Engineer: The target is an M67 family metallopeptidase from Candidatus Bathyarchaeota archaeon, possibly a single domain of it. The binder is a nanobody. Here are the starting sequences.

Target: MYESWDTDFIVKMSLDQVNLLIEEARRKFPIEICGGLFGIINGKEVLVKKISFLRNVLASRELFEVDPEEFLAEFIKSEREGLQHIGFFHSHPGTTEPSKIDLKFMELWPGTIWLIISSLNRNIAAYRIVNGKLRLVYIRILHV
Starting nanobody: EVQLVESGGGLVQAGGSLRLSCVASGITNGGFFMAWYRQPPGNERDWVATILGPFKVEADSVKGRFTVSRDNAKNTLYLQMNSLEPEDTATYYCWDLIQKIWGQGTLVTVSS

Co-folded model of the target and the binder:
Amino acid sequence: MYESWDTDFIVKMSLDQVNLLIEEARRKFPIEICGGLFGIINGKEVLVKKISFLRNVLASRELFEVDPEEFLAEFIKSEREGLQHIGFFHSHPGTTEPSKIDLKFMELWPGTIWLIISSLNRNIAAYRIVNGKLRLVYIRILHV
Amino acid sequence: EVQLVESGGGLVQAGGSLRLSCVASGITNGGFFMAWYRQPPGNERDWVATILGPFKVEADSVKGRFTVSRDNAKNTLYLQMNSLEPEDTATYYCWDLIQKIWGQGTLVTVSS
């Protein structure tokens, strides 16, 4: 799949956050994990401060759906903590590329960041839908 | 500048219906994240319903009777209220969860 890069945003994550996502994706394999990302949006830089694992109401290895009531509760809690909703994440067994079904879901949330984690390959990629087009987003790993 | 203006309130008999509108002016991606609240006389504001992108969540007290919806082309949030009860009497406010602004409110009075 060919995607153009979205030069408007850089997603900053710690190594611990990336490892947390990969480890949980592997632990729950073959069931897809999903959840929300919260943090600070400052111009073209997005800093992930909180990763919230949410119930996948489909309990599937190929599909996911975030529980809307759980997401609302987490959204409100995070806003009270001064954190903005950045986007979502979910896992795949092998590829970090979005499926056709994933793309349809992502289009309902234009401008948000989507992380896709590969359970088996231990890879992660970030995407964003801009004007109906899928774009790769650069992930910067923060080291102390 | 984003402004929210509610309309559609009024006096209605119990069992009746009303549709409230909340028109957002300006460019708001926050039209994806909007809520309805209501404030009964002498009481605090209570949550009624929220739209989060494709997700709709309603308070238990109004499920099955009220439906929240949005027309993105008109930047308008709606609340369809059916089977109204006197306990639904309140000033209804829309809230933009992203911009953190309230509308000025629209009064709904449900008579027995």
């Amino acid at each position: 799949m060919y995607e153009s890069w979205d030069t408007d945003f850089i997603v900053k994550m710690s190594l611990d956050q990336v490892n947390l996502l990969i480890e949980e994706a592997r632990r729950k394999f073959p069931i897809e994990i999903c959840g929300g990302l919260f943090g600070i949006i400052n111009g073209k830089e997005v800093l992930v401060k909180k990763i919230s694992f949410l119930r996948n109401v489909l309990a599937s290895r190929e599909l996911f759906e975030v529980d809307p009531e759980e997401f609302l509760a987490e959204f409100i809690k995070s806003e009270r903590e001064g954190l903005q909703h950045i986007g979502f994440f979910h896992s795949h067994p092998g590829t970090t590329e979005p499926s056709k079904i994933d793309l349809k879901f992502m289009e309902l949330w234009p401008g948000t960041i989507w992380l896709i984690i590969s359970s088996l390959n231990r890879n992660i990629a970030a995407y964003r839908i801009v004007n109906g087009k899928l774009r790769l987003v650069y992930i910067r790993i923060l080291h102390v | 500048e984003v402004q929210l203006v509610e309309s559609g309130g009024g006096l209605v008999q119990a069992g009746g219906s009303l549709r409230l509108s909340c028109v957002a002016s300006g460019i708001t991606n926050g039209g994806f994240f909007m809520a309805w609240y209501r404030q009964p006389p002498g009481n605090e504001r209570d949550w009624v319903a929220t739209i989060l992108g494709p997700f709709k969540v309603e308070a238990d007290s109004v499920k099955g009777r009220f439906t929240v919806s949005r027309d993105n082309a008109k930047n308008t949030l709606y609340l369809q209220m059916n089977s109204l009860e006197p306990e639904d009497t309140a000033t209804y406010y829309c809230w933009d969860l992203i911009q953190k602004i309230w509308g000025q409110g629209t009064l709904v009075t449900v008579s027995s």

Engineer: Which part of the target does the nanobody sit on?

Analyst: Mostly a greasy patch. Target helices supply Pro68, Glu69, Phe71, Leu72, Phe75, Glu79 and Leu108. His85 comes from a strand, and Val66, Gln84, Trp109, Pro110 and Thr112 come from loops. Hydrophobic and aromatic surface dominates, with acidic Glu69 and Glu79 as the charged points.

Engineer: And how does the starting nanobody cover it?

Analyst: In the starting model, CDR2 does most of the work. Leu52 lies on Phe71 and Leu72, Pro54 on Leu108 and Trp109, Phe55 on Pro68, Phe71 and Trp109, and Val57 on Pro68, Glu69 and Leu72. Thr50 and framework Trp47 also reach Leu72. From CDR1, Phe32 meets Pro110 and Phe33 meets Phe75 and Trp109. In CDR3, Leu97 and Ile98 touch Phe75, while Lys100 pairs with Glu79. Framework Lys63 pairs with Glu69. Nanobody residues are numbered straight along the chain, not by an antibody scheme.

Engineer: How much of this is measured?

Analyst: None of it. The structures are models, and every gain, loss or neutral result we discuss is a computed estimate.

Engineer: Then take CDR2 first. If I introduce Pro54Gly into the parent sequence, does binding go down?

Analyst: Yes, it is predicted to drop. Pro54 rests on the target's Leu108 and Trp109, and the model gives no trustworthy placement for Gly54, so its new contacts can't be read. My inference is that glycine gives up both the side chain and the stiffness proline lends the loop. The parent sequence keeps Pro54.

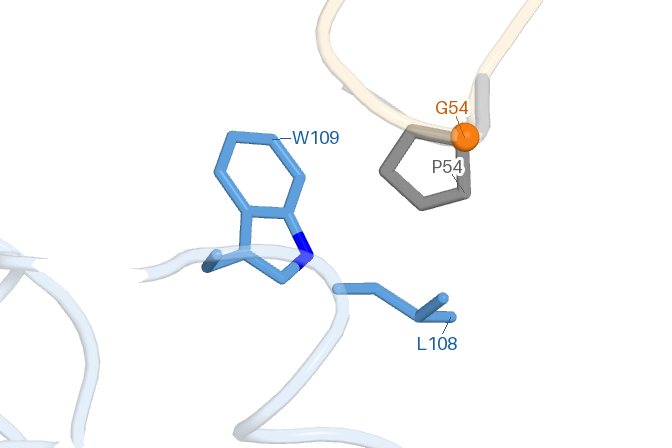
Pro54Gly laid onto the earlier design's pose near target residues Leu108 and Trp109, with the old side chain gray, the new one orange and the target's residues blue. Throughout, dashed lines are the polar contacts of just the one model drawn; only those that persist from model to model count as bonds in the text.

Engineer: Would the Leu52Trp variant, also in CDR2, hurt the binder's grip on the target?

Analyst: Yes, the prediction is weaker binding. Leu52 sits against Phe71 and Leu72 of the target. Where Trp52 would settle is unclear in the model. Tryptophan is much bulkier than leucine, so a poor fit in that space is a plausible inference. Leu52 stays.

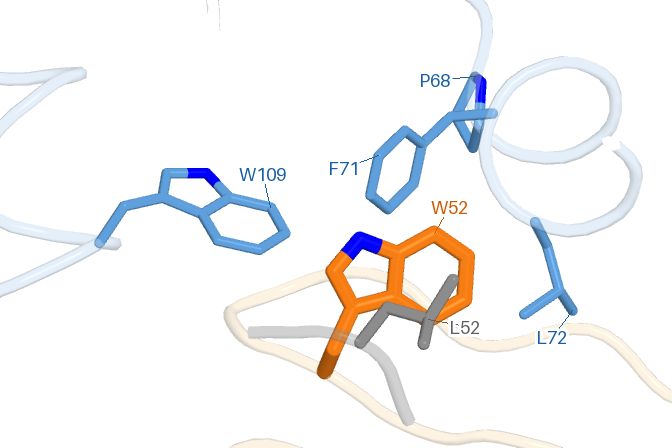
Leu52Trp beside target residues Pro68, Phe71, Leu72 and Trp109.

Engineer: Phe33Tyr in CDR1 together with Gly53Asp in CDR2: keep or toss, binding-wise?

Analyst: Toss; predicted binding worsens by a large margin. Phe33 covers the target's Phe75 and Trp109, and Gly53 only grazes Trp109. Neither new side chain has a position the model can vouch for. Asp53 would put a negative charge beside a largely hydrophobic surface, which may be costly, but this pair alone can't say which mutation does the damage. Neither is carried forward.

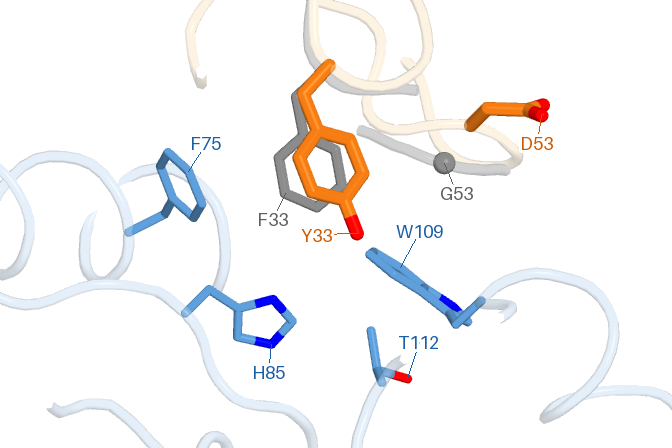
Phe33Tyr and Gly53Asp laid onto the earlier design's pose, with target residues Phe75, His85, Trp109 and Thr112.

Engineer: So if I introduce Val57Phe, at the far end of CDR2, does binding go down?

Analyst: Yes, a drop is predicted. Val57 lies along Pro68, Glu69 and Leu72 of the target. The placement of Phe57 is too uncertain to compare with it. Phenylalanine is considerably larger, so it may not fit this version of the interface. Val57 remains in the parent sequence.

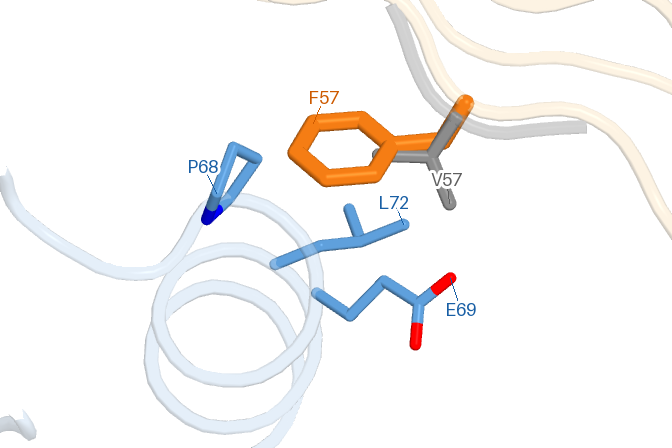
Val57Phe laid onto the earlier design's pose, with target residues Pro68, Glu69 and Leu72.

Engineer: Would a variant with both Pro54Ile and Ile98Asn hurt the binder's grip on the target?

Analyst: Yes, it is expected to weaken binding. Pro54 covers Leu108 and Trp109, while Ile98, in CDR3, touches Phe75. Neither replacement is reliably placed. Isoleucine is greasy but lacks proline's rigidity, and asparagine is polar where isoleucine is not. Either could contribute, and the pair doesn't separate them. The parent sequence is unchanged.

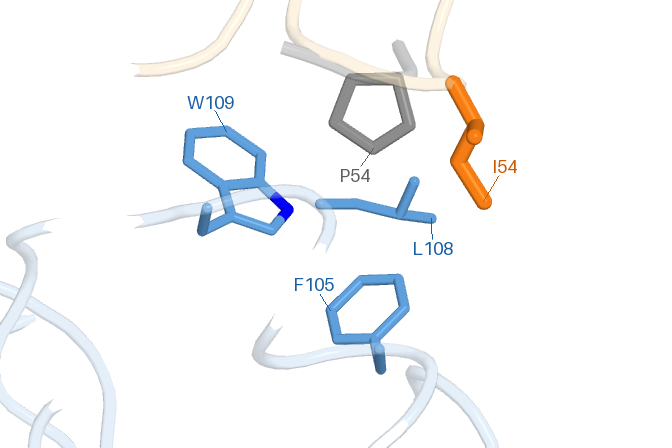
Pro54Ile beside target residues Phe105, Leu108 and Trp109.

Engineer: Phe55Gln, in the middle of CDR2: keep or toss, binding-wise?

Analyst: Toss; predicted binding worsens. Phe55 lies across the target's Pro68, Phe71 and Trp109, a thoroughly hydrophobic setting. The model can't settle on a position for Gln55. Glutamine is polar and has no aromatic ring, so it is likely a weaker match for those neighbors. Phe55 stays.

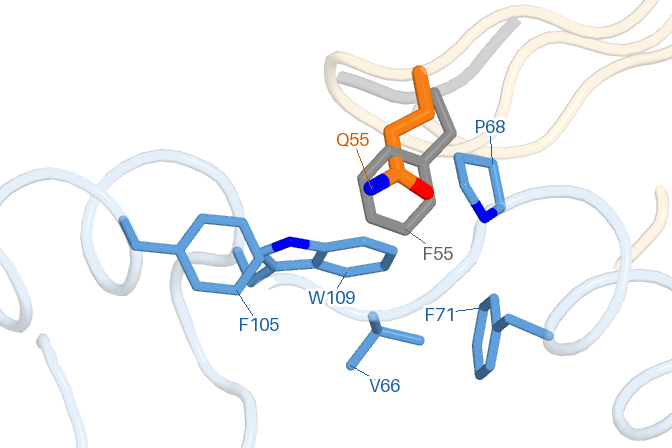
Phe55Gln laid onto the earlier design's pose, with target residues Val66, Pro68, Phe71, Phe105 and Trp109.

Engineer: Now Phe33Tyr by itself, without the change at Gly53. So if I introduce it, does binding go down?

Analyst: No, it is predicted to go up. Tyr33 keeps Phe33's contacts with Phe75 and Trp109 and adds a hydrogen bond to the target's His85. Nearby, Phe32 now reaches Trp109 and Leu52 reaches Phe75. The likely reason is that tyrosine keeps the aromatic ring and adds a hydroxyl that can hydrogen-bond. This also clarifies the earlier pair: from the same parent sequence, Phe33Tyr alone helps, so the predicted harm came with Asp53. Tyr33 is carried forward.

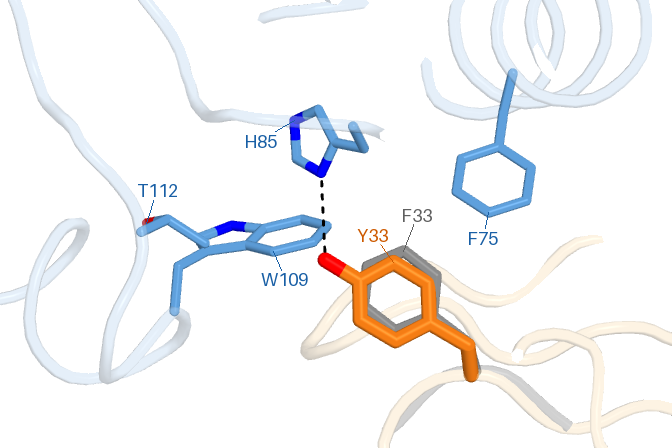
Phe33Tyr with target residues Phe75, His85, Trp109 and Thr112.

Engineer: With Tyr33 in the parent sequence, would the Ile98Gln variant hurt the binder's grip on the target?

Analyst: No, predicted binding holds about steady. In this parent sequence Ile98 only brushes the target's Phe75, and Gln98 does the same. With so little contact at stake, swapping a greasy side chain for a polar one probably matters little. The mutation isn't adopted, and Ile98 stays.

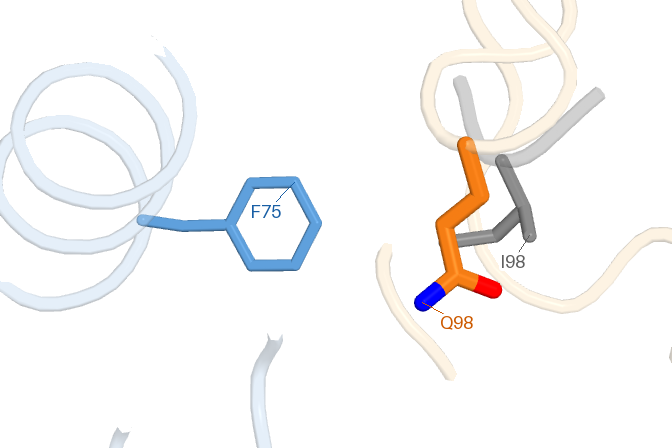
Ile98Gln beside target residue Phe75.

Engineer: Back to the CDR2 proline. Pro54Tyr: keep or toss, binding-wise?

Analyst: Toss; predicted binding worsens. Tyr54 still touches the target's Leu108 but loses Trp109, and Phe32 next door lets go of Trp109 too. An aromatic ring doesn't make up for the proline here, perhaps because the loop loses some stiffness. Pro54 is retained.

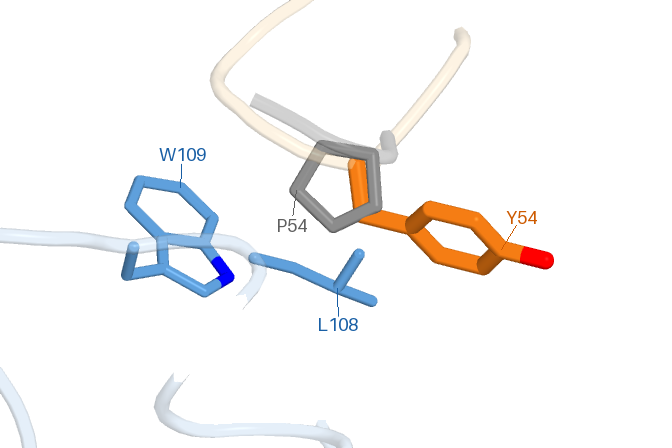
Pro54Tyr beside target residues Leu108 and Trp109.

Engineer: So if I introduce Phe32Leu, in CDR1, does binding go down?

Analyst: No, the prediction is that it goes up. That is surprising from the contacts: Phe32 lies on Leu108, Trp109 and Pro110, whereas Leu32 makes only light contact with Leu108, Pro110 and Thr112. The smaller side chain touches the target less, yet the variant is favored. The contacts don't explain it, so I'd leave the cause open. Leu32 joins Tyr33 in the parent sequence.

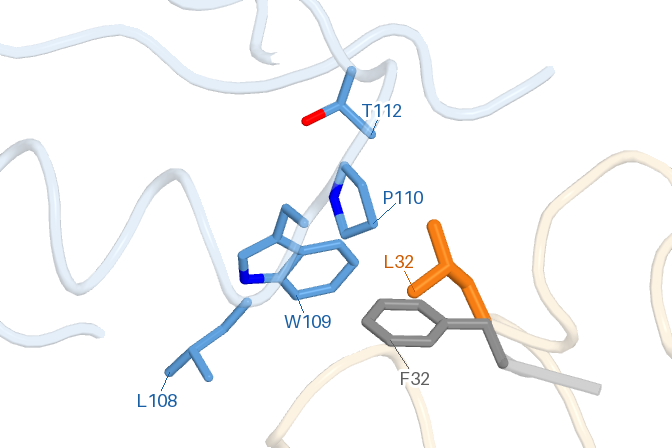
Phe32Leu with target residues Leu108, Trp109, Pro110 and Thr112.

Engineer: Would the Pro54Phe variant hurt the binder's grip on the target?

Analyst: Yes, it is predicted to weaken binding. Phe54 keeps Leu108 and Trp109 and even adds the target's Phe105, while Phe55 picks up Phe88. Against that, framework Trp47 loses Leu72. More contact at the mutated position doesn't bring a better prediction. As with the other replacements here, loss of proline's rigidity is a reasonable inference, not something the contacts prove. Pro54 stays.

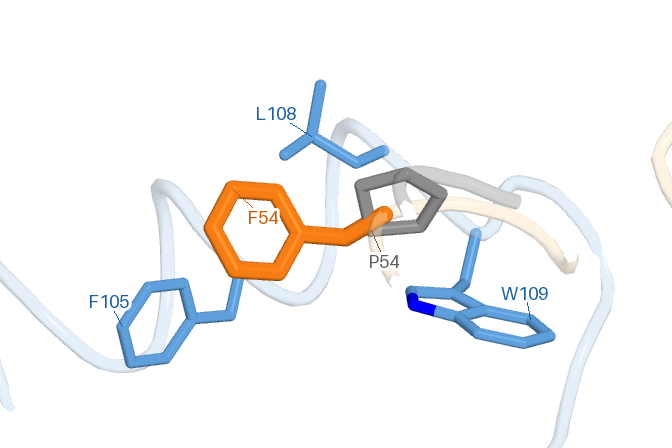
Pro54Phe beside target residues Phe105, Leu108 and Trp109.

Engineer: Take Leu32Phe, which restores the original CDR1 residue, together with Thr50Phe at the start of CDR2. Keep or toss, binding-wise?

Analyst: Toss; predicted binding worsens. Phe32 settles on Pro110, replacing Leu32's light touches on Leu108, Pro110 and Thr112. Phe50 keeps Thr50's contact with Leu72 and adds Ile76. Meanwhile the nanobody's Asp60 comes close to the target's Glu69, and two negative charges repel, which may contribute. The result agrees with the earlier preference for Leu32, but Thr50Phe was never tried alone, so the blame can't be divided. Leu32 and Thr50 stay.

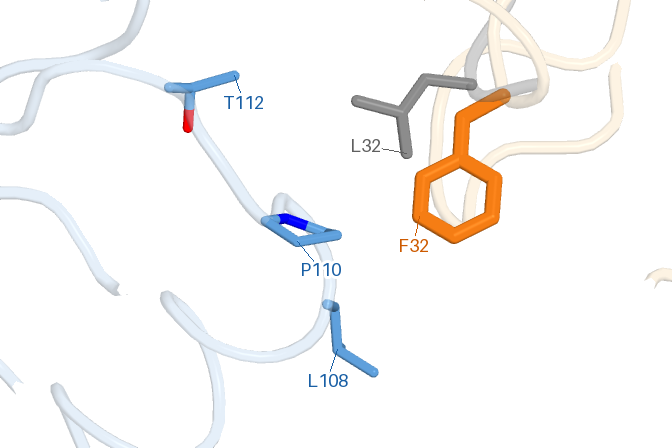
Leu32Phe with target residues Leu108, Pro110 and Thr112.

Engineer: So if I introduce Phe55Tyr, does binding go down?

Analyst: No, it is predicted to hold about steady. Phe55 touches Val66, Pro68, Phe71 and Trp109 in this parent sequence. Tyr55 gives up Val66 but keeps the rest. Since tyrosine retains a large aromatic ring, it probably preserves most of what phenylalanine offers. With no clear gain, Phe55 is kept.

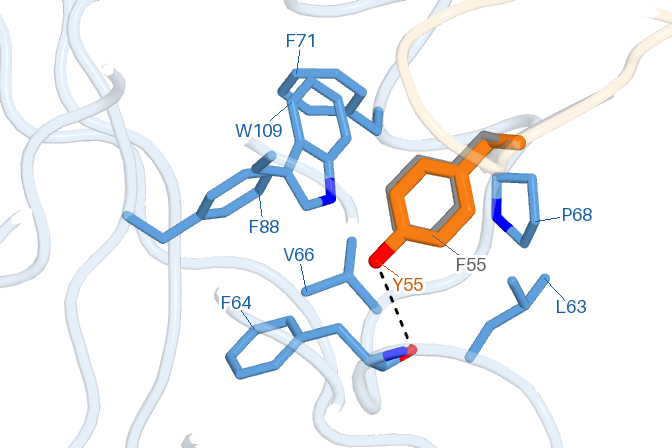
Phe55Tyr among target residues including Val66, Pro68, Phe71, Phe88 and Trp109.

Engineer: Would the Pro54Leu variant hurt the binder's grip on the target?

Analyst: Yes, and the predicted loss is large. Leu54 holds on to the target's Leu108 but drops Trp109. Trp47 also loses Leu72, although Phe55 gains Phe88. Leucine is hydrophobic, so greasiness alone evidently isn't enough at this position; the missing rigidity of proline is again a plausible factor. The parent sequence keeps Pro54.

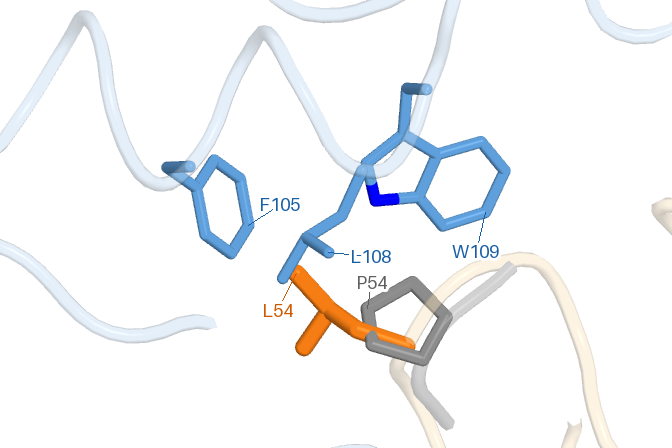
Pro54Leu beside target residues Phe105, Leu108 and Trp109.

Engineer: Phe55Ser with Val57Ile, both in CDR2: keep or toss, binding-wise?

Analyst: Toss; predicted binding worsens by a large margin. Ser55 touches only Pro68, giving up Val66, Phe71 and Trp109. Ile57 reaches the same Pro68, Glu69 and Leu72 as Val57. Elsewhere, Trp47 loses Leu72 and Leu52 loses Phe75, while Ile98 lies more firmly on Phe75. Serine is small and polar, so losing the aromatic surface at 55 is a likely contributor, but the pair doesn't prove it. Both original residues stay.

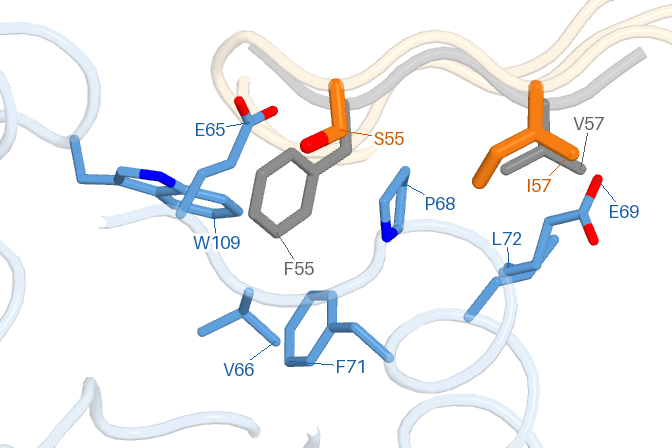
Phe55Ser and Val57Ile near target residues Pro68, Glu69, Phe71, Leu72 and Trp109.

Engineer: Val57Phe returns, now paired with Gly31Leu in CDR1, on a parent sequence carrying Tyr33 and Leu32. So if I introduce both, does binding go down?

Analyst: No, it is predicted to go up. Phe57 covers the same Pro68, Glu69 and Leu72 as Val57, and residue 31 has no steady contact with the target either way. Some contacts disappear: Trp47 and Thr50 leave Leu72, and Lys63 loses its salt bridge with Glu69. So the contact changes don't account for the gain. Val57Phe alone was unfavorable in the starting sequence, which suggests that context matters, but whether Leu31, the earlier CDR1 changes or both make the difference is unresolved. Leu31 and Phe57 are carried forward together.

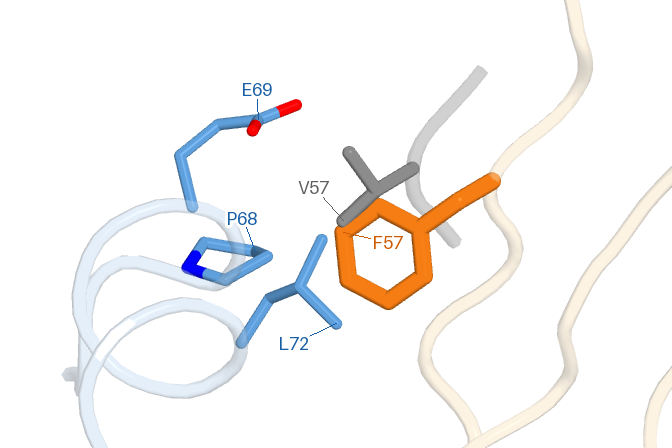
Val57Phe beside target residues Pro68, Glu69 and Leu72.

Engineer: With Phe57 in place, would the Phe57Leu variant hurt the binder's grip on the target?

Analyst: Yes, it is predicted to weaken binding by a large margin. Leu57 still reaches Pro68, Glu69 and Leu72, so the list of neighbors doesn't reveal the problem. Leucine is smaller and has no aromatic ring, and in this sequence the ring may cover the patch better. Phe57 stays.

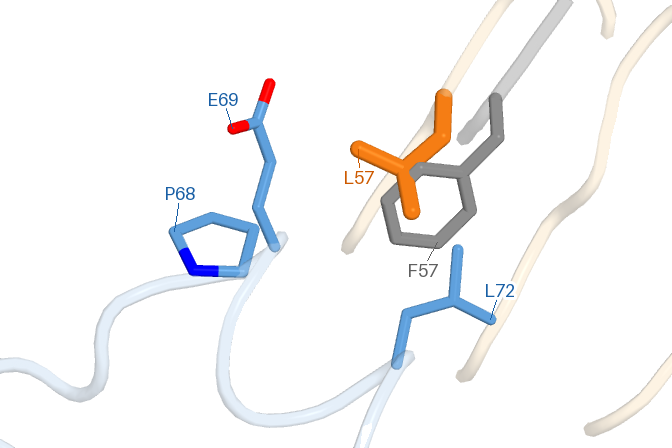
Phe57Leu beside target residues Pro68, Glu69 and Leu72.

Engineer: Phe55His: keep or toss, binding-wise?

Analyst: Toss; predicted binding worsens. His55 keeps Pro68 but loses the target's Phe71 and Trp109. Histidine is aromatic, but it is smaller and more polar than phenylalanine, which probably suits these hydrophobic neighbors less well. Phe55 remains.

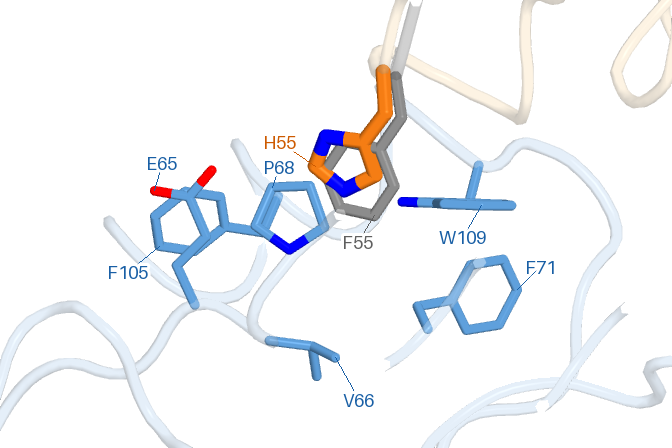
Phe55His near target residues Val66, Pro68, Phe71, Phe105 and Trp109.

Engineer: Which sequence comes out best overall?

Analyst: The one carrying Gly31Leu, Phe32Leu, Phe33Tyr and Val57Phe. It is predicted to bind far better than the starting nanobody, though confidence in its modelled interface is only moderate.

Best nanobody: EVQLVESGGGLVQAGGSLRLSCVASGITNGLLYMAWYRQPPGNERDWVATILGPFKFEADSVKGRFTVSRDNAKNTLYLQMNSLEPEDTATYYCWDLIQKIWGQGTLVTVSS

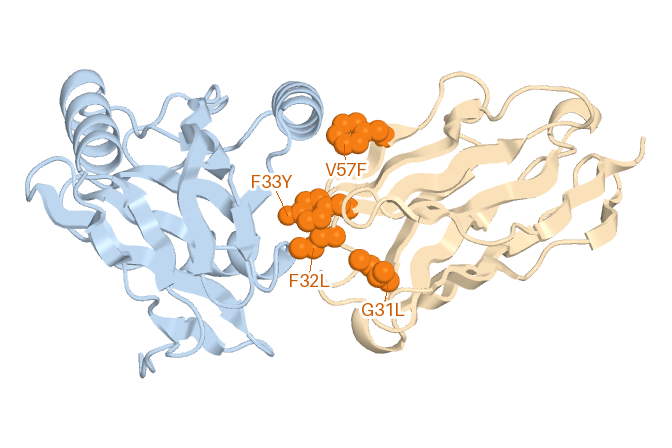
The whole final complex, with the target in pale blue, the nanobody in pale orange, and the side chains that differ from the start shown as orange spheres.

Engineer: So what does this target want from a binder?

Analyst: The predictions favor a hydrophobic, largely aromatic CDR2 surface, supported by a tyrosine in CDR1. At 55, a large aromatic side chain suits Pro68, Phe71 and Trp109: phenylalanine and tyrosine come out about equal, while glutamine and histidine are worse. Serine fails too, though only alongside another mutation.

At 54, keep proline against Leu108 and Trp109. Glycine, tyrosine, phenylalanine and leucine all do worse alone, and isoleucine does worse in a pair. At 52, leucine is favored over tryptophan beside Phe71, Leu72 and Phe75.

Engineer: And 57 and CDR1?

Analyst: At 57, phenylalanine over Pro68, Glu69 and Leu72 is favored in the final setting, where leucine is much worse. It isn't a universal rule, because the same phenylalanine is unfavorable in the starting sequence. At 33, tyrosine keeps the aromatic contacts with Phe75 and Trp109 and gains a hydrogen bond to His85. At 32, leucine is preferred for reasons the contacts don't show. Leu31 has no contact to explain a benefit and was never tested apart from Phe57.

Engineer: What about CDR3 and charge?

Analyst: Leu97 touches Phe75 and Lys100 pairs with Glu79 in the final model. A positive charge suits that acidic residue, but neither position was varied, so their importance is untested. Position 98 tolerates glutamine. Avoid aspartate at 53, and don't count on added contacts alone: Pro54Phe gains some and is still predicted to bind less well.